Mutating a nanobody against a DUF952 domain-containing protein

The target is a DUF952 domain-containing protein from Litorimonas, with the sequence: MSEIKIAYKILTQAEWGEFIQEMEFEGTELDFEDGFIHMSAEDQVQETLHTHFTGGGTLVIVKLSLERPELDIKWEESRNGEKFPHAYSKLTMDDVLSYRKLLPDRNGRYVFEVN

The starting nanobody, numbered straight along its chain, is: DVQLVESGGGLVQAGGSLRVSCAASGRFASRRDIGWFRQAPGKEREFVAAISSNGDETYYADSVKGRFTISRDSAKNTVYLQMNSLKPEDTAVYYCAADGIRKYRSFGDERRYYYWGQGTQVTVSS

All structures and binding effects described here are computed, and none has been measured.

With aspartate in place of Tyr104, in CDR3, the binder is predicted to bind the target far more avidly. The tyrosine hydrogen-bonds to the target's Asp72 and lies against its Tyr88, whereas the aspartate forms a salt bridge with the target's Lys74. The binder's Arg102 now pairs with Asp72, at the price of sitting near the like charge of Lys74. This patch of the target offers an acid and a base, and the gain probably comes from giving each an oppositely charged partner. The candidate becomes the reference, the design against which we judge what follows.

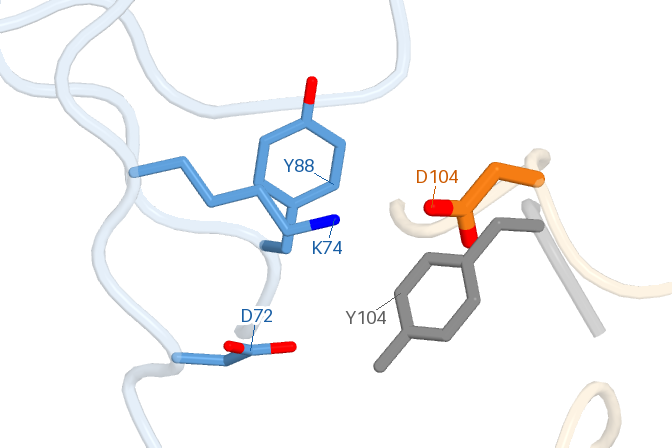
Aspartate in place of Tyr104 beside the target's Asp72, Lys74 and Tyr88, with the old side chain in gray, the new one in orange and target residues in blue. Only one of the repeated predictions is pictured each time, with dashes for its possible hydrogen bonds; only those that persist from model to model count as bonds in the text.

The next candidate has arginine in place of Phe28, in CDR1, and alanine in place of Tyr114, in CDR3. Honestly, this mutant looks like an improvement in the prediction. Phe28 simply rests against the target's Glu29 and Phe32. The arginine keeps the Phe32 contact, makes salt bridges to Glu26 and Glu29, and hydrogen-bonds to the target's backbone at Glu26, Gly27 and Thr28. A long, positive side chain rich in hydrogen-bond donors is a natural match for such an acidic stretch. Tyr114 only grazes the target's Tyr88, and the alanine makes no lasting contact. The binder's Arg27 and Ile101 each give up a backbone hydrogen bond, and its Arg32 leaves the target's Phe32. Arg28 offers the easier explanation, but the result belongs to the pair, and both enter the reference.

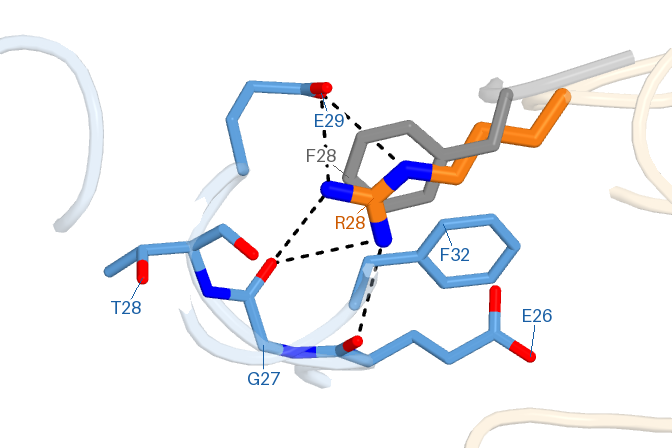
Arginine in place of Phe28, with the target's Glu26, Gly27, Thr28, Glu29 and Phe32.

For the variant with proline in place of Ser106, the predicted strength of binding stays about the same. Neither residue at this CDR3 position holds any contact with the target. Proline restricts the backbone, but the loop apparently accepts that without profiting from it. The reference keeps its serine.

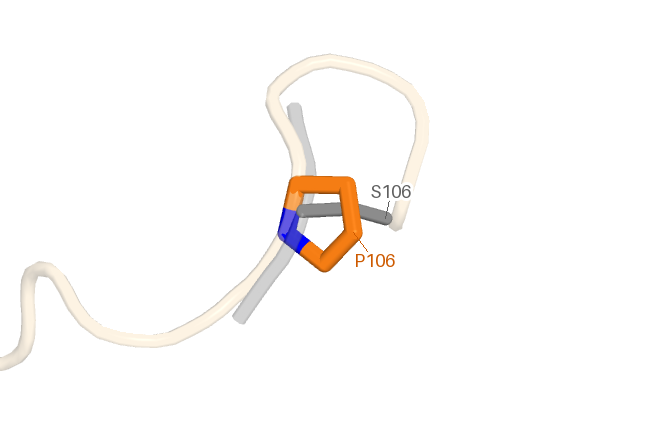
Proline in place of Ser106, with no target residue near enough to be drawn.

Should we put phenylalanine in place of Arg28 and glutamate in place of Arg105, recognition of the target is expected to deteriorate sharply. This candidate cannot be placed on the target with confidence, so we can reason only from what it removes. Phenylalanine cannot supply the salt bridges and hydrogen bonds of Arg28. In the reference, Arg105 of CDR3 pairs with the target's Asp72, and a glutamate there would set acid against acid. Either could be costly, and we keep both arginines.

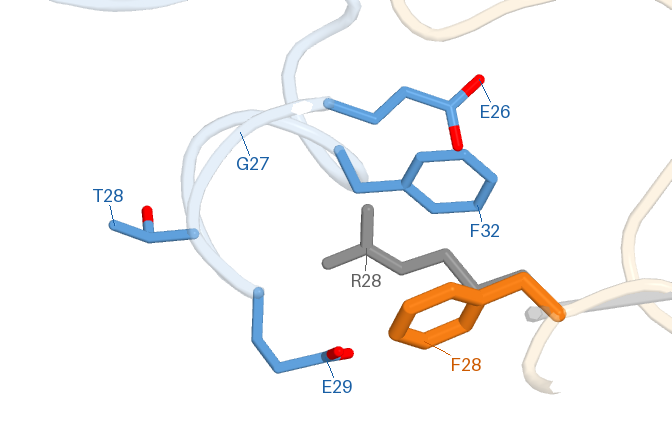
Phenylalanine in place of Arg28, laid onto the reference pose beside the target's Glu26 to Glu29 and Phe32.

With tyrosine in place of Phe107, the modelled binder may well bind just as before. This CDR3 side chain stays off the target with or without the hydroxyl. The salt bridge from the binder's Arg28 to the target's Glu26 drops out, which is worth remembering, because it suggests that losing this one contact need not matter much. The reference is unchanged.

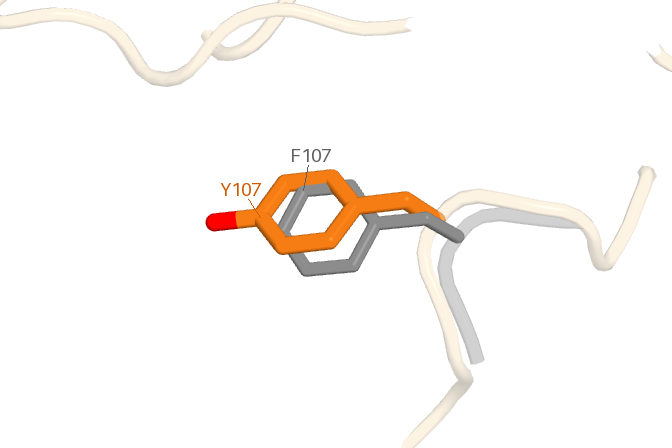
Tyrosine in place of Phe107, with no target residue within drawing range.

Now take three CDR3 mutations together: tyrosine in place of Asp99, glutamate in place of Gly100 and methionine in place of Arg102. The mutant looks like a long step backward in the prediction. Asp99 and Gly100 only brush the target, both at Glu26 and the glycine also at Phe32. Their replacements do find partners, Tyr99 against the target's Phe32 and Glu100 at the backbone of its Lys90, and the binder's Tyr115 gains a hydrogen bond to the target's Glu24. Methionine, however, keeps only Arg102's contact with the target's Tyr88, shedding the salt bridge to Asp72 along with the unfavorable approach to Lys74. The Arg28 bridge to Glu26 goes too. The lost charge pairing and a new acid near an acidic surface are both plausible causes, and none of the three mutations is kept.

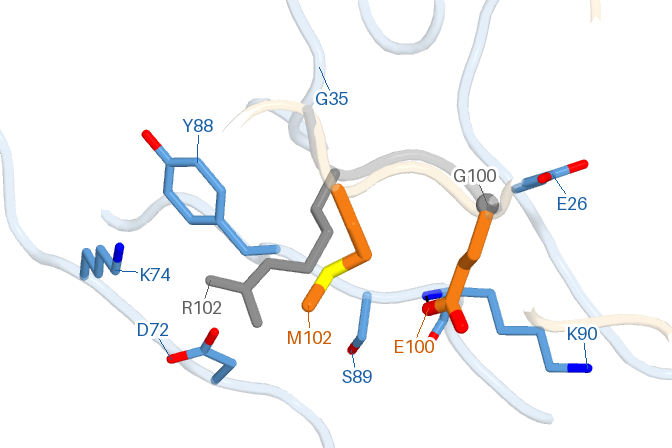
Methionine in place of Arg102 and glutamate in place of Gly100, with target residues including Glu26, Asp72, Lys74, Tyr88 and Lys90.

For the variant with isoleucine in place of Thr58, in CDR2, and tyrosine in place of Phe107, computed binding persists at about the same strength. Neither position engages the target before or after, so the changes in polarity presumably have nothing to act on. We stay with the reference.

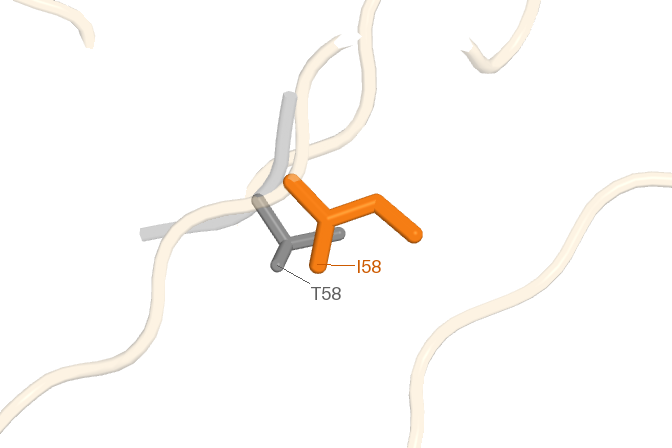
Isoleucine in place of Thr58, with no target residue close enough to show.

Should we restore phenylalanine in place of Arg28 and tyrosine in place of Asp104, predicted recognition will fall steeply. Phe28 again just leans on the target's Glu29 and Phe32, without the arginine's polar network. Tyr104 touches the target's Tyr88, as the aspartate does in the reference, but cannot pair with Lys74. The binder's Arg27, Arg31 and Arg32 shuffle their contacts, and its Arg102 moves off the target's Tyr88 and Lys74. This candidate is really the starting design plus Ala114, so the alanine by itself evidently cannot sustain the earlier gains. Arg28 and Asp104 stay.

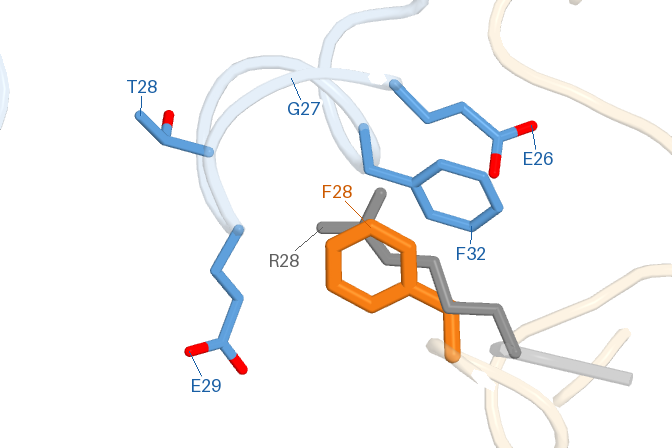
Phenylalanine in place of Arg28, next to the target's Glu26 to Glu29 and Phe32.

With serine in place of Arg111, the binder is expected to bind about as avidly as before. Neither side chain at this CDR3 position has a stable partner on the target. Removing a positive charge here appears to cost nothing, which suggests that where an arginine sits matters more than the binder's net charge. The reference stands.

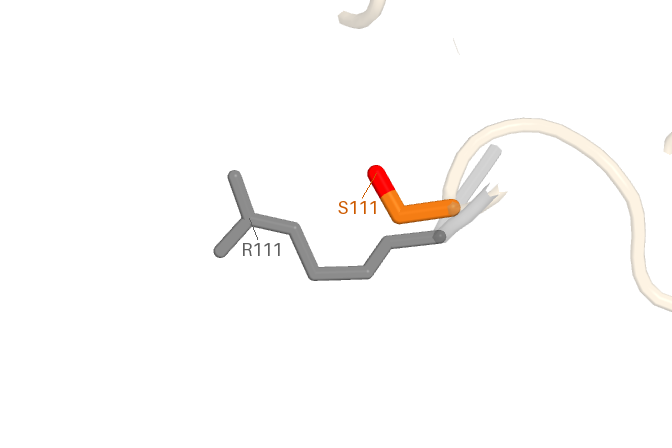
Serine in place of Arg111, with no target residue near enough to appear.

Honestly, the mutant with glutamine in place of Gly100 looks like a major setback in the model. The glycine lies lightly against the target's Glu26 and Phe32, while the glutamine hydrogen-bonds to the backbone of its Lys90. The binder's Lys103 gains contact with the target's Gly35, and Tyr115 with Glu24, but the binder's Asp104 comes close to the like charge of Asp72 and Arg28 loses Glu26. Glutamine is neutral and is the only mutation, so added charge cannot be the cause. More likely the loop needs glycine's small size or backbone freedom to seat properly, and a new hydrogen bond does not compensate. Gly100 stays.

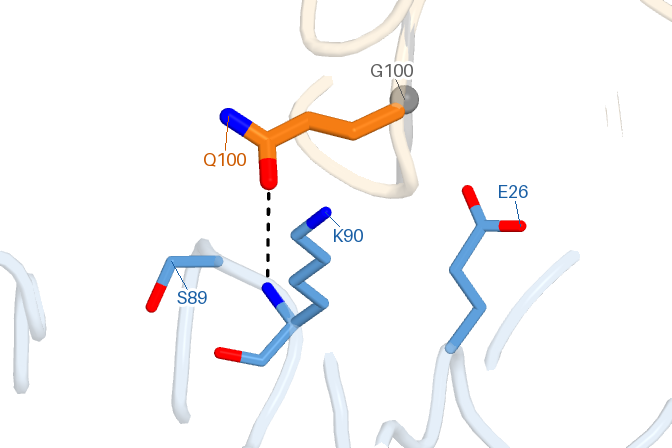
Glutamine in place of Gly100, with the target's Glu26, Ser89 and Lys90.

For the variant with methionine in place of Ile34, in CDR1, and tyrosine in place of Phe107, the predicted strength of binding holds roughly steady. Both are conservative exchanges at positions that make no sustained contact with the target in either form. Neither is carried forward.

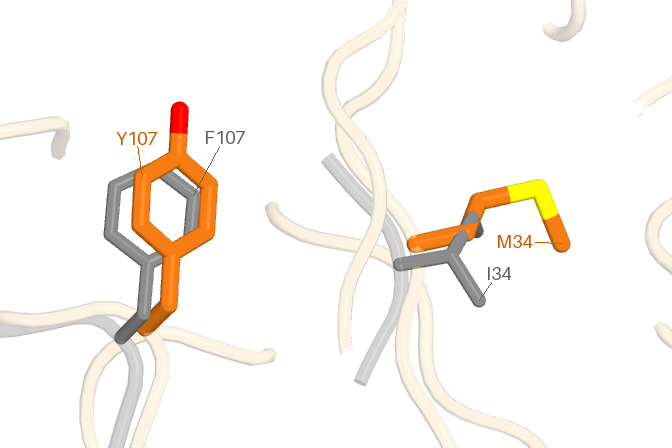
Methionine in place of Ile34 and tyrosine in place of Phe107, with no target residue close enough to be drawn.

Should histidine go in place of Arg32, in CDR1, recognition is predicted to become much worse. The arginine forms a salt bridge with the target's Glu26. Histidine, shorter and mostly uncharged, settles against the target's Phe32 instead. The binder's Arg28 also lets go of Glu26, and its framework residue Asp1 ends up near both Glu24 and Glu26 of the target. Although the binder's Ile101 regains a backbone hydrogen bond to Glu26, that glutamate has lost both its positive partners and acquired a negative neighbor, which probably explains the drop. We keep Arg32.

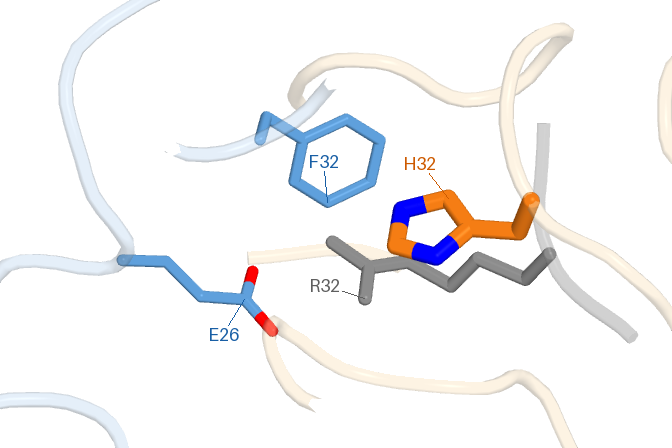
Histidine in place of Arg32, with the target's Glu26 and Phe32.

With tyrosine in place of Arg28, tryptophan in place of Gly100 and arginine in place of Tyr115, the binder is computed to bind far less avidly. No reliable arrangement of the complex emerges, so there are no new contacts to read. In the reference all three positions meet the target's Glu26, with Tyr115 of CDR3 both hydrogen-bonding to it and lying against it. Losing Arg28's charge and crowding position 100 would fit what we have seen, but we cannot apportion the blame. The candidate is set aside.

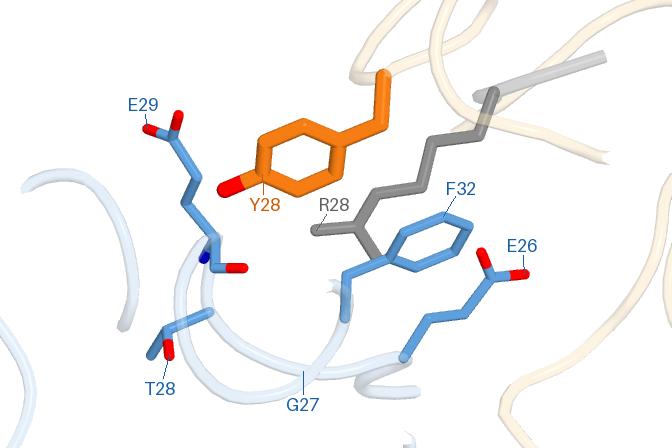
Tyrosine in place of Arg28, with the target's Glu26, Gly27, Thr28, Glu29 and Phe32.

The mutant with glycine in place of Asp104 and aspartate in place of Tyr115 looks like a big step backward in the prediction. Glycine gives up the salt bridge to the target's Lys74 and the contact with Tyr88, and the binder's Arg102 loses its bridge to Asp72. Asp115 abandons the target's Glu26, as one might expect of another acid, and only skims Lys90. The binder's Arg28 also loses Glu26, while its Arg32 picks up the target's Phe32. Two separate patches seem to be weakened at once, and the reference keeps both residues.

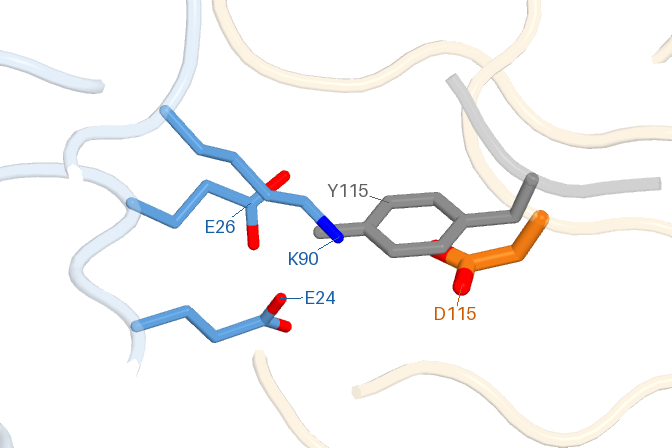
Aspartate in place of Tyr115, with the target's Glu24, Glu26 and Lys90.

For the variant with arginine in place of Gly100 and serine in place of Tyr115, predicted binding shrinks drastically. The model finds no trustworthy way to seat it, so any explanation is tentative. Serine is probably too short to reproduce the tyrosine's hold on the target's Glu26. Arginine might seem well suited to that acid, but every side chain tried at position 100, whether acidic, neutral, aromatic or basic, has come with a large loss. Neither mutation is retained.

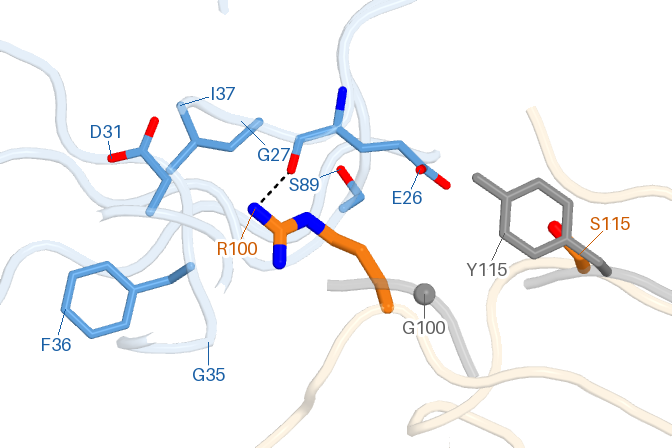
Arginine in place of Gly100 and serine in place of Tyr115, with target residues including Glu26, Asp31, Gly35, Phe36, Ile37 and Ser89.

Should we combine arginine in place of Asp99, proline in place of Ser106 and serine in place of Arg111, recognition is expected to improve. Where Asp99 hardly reaches the target's Glu26, the arginine lies against its Phe32 and hydrogen-bonds to that residue's backbone. The binder's Arg32 also settles on Phe32, and its Lys103 gains a hydrogen bond to the backbone of the target's Glu33 and a contact with Gly35. Pro106 and Ser111 remain off the target, and each made little difference alone. That points toward the exchange of an acid for a base beside an acidic surface, though Arg99 is not tested singly and the three could act together. All three enter the reference.

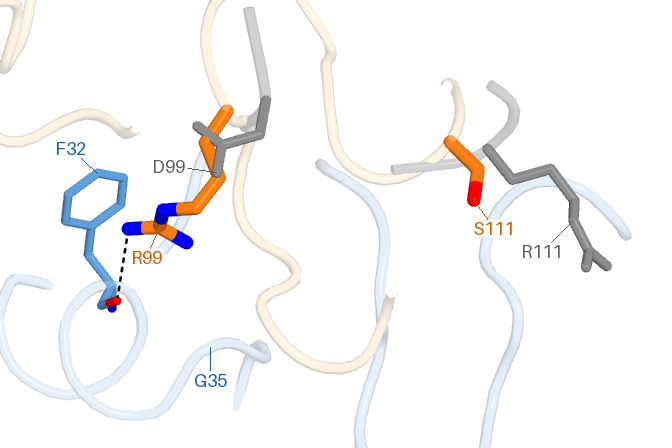
Arginine in place of Asp99 and serine in place of Arg111, with the target's Phe32 and Gly35.

This candidate is the best overall. It carries Arg28, Arg99, Asp104, Pro106, Ser111 and Ala114, has a confidently modelled interface, and is predicted to bind far better than the starting nanobody.

Its sequence is: DVQLVESGGGLVQAGGSLRVSCAASGRRASRRDIGWFRQAPGKEREFVAAISSNGDETYYADSVKGRFTISRDSAKNTVYLQMNSLKPEDTAVYYCAARGIRKDRPFGDESRYAYWGQGTQVTVSS

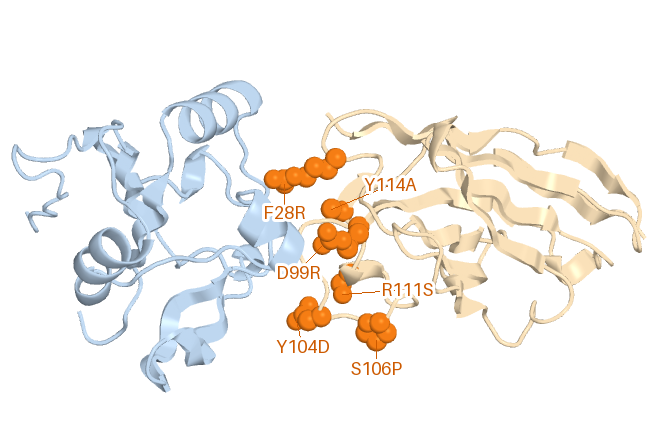
The final complex, with the target in pale blue, the binder in pale orange and the side chains that differ from the start as orange spheres.

The predictions favor a binder that meets the target's acidic stretch from Glu24 to Glu33 with long, positive side chains. In CDR1 that means arginines at 28 and 32 toward the target's Glu26, supported by Arg27 at Glu24 and Arg31 at Glu29. In CDR3, Tyr115 adds a hydrogen bond to Glu26, and Arg99 joins the arginines lying against the target's Phe32. The binder's Ile101, never mutated here, supplies a hydrophobic side chain that nestles among target residues including Phe32, Phe36 and Ile37, and its neighbor at 100 is best left as glycine. The other patch wants mixed charges, with the binder's Arg102 and Arg105 facing Asp72 and its Asp104 facing Lys74.

The predictions argue against any side chain at binder position 100 and against histidine at 32. Less firmly, since those mutations come in combinations, they argue against aromatic residues at 28, removing the charges at 102, 104 or 105, and replacing Tyr115. The mutations tried at 34, 58, 106, 107 and 111, which stay clear of the target, appear to be tolerated but offer no predicted gain by themselves.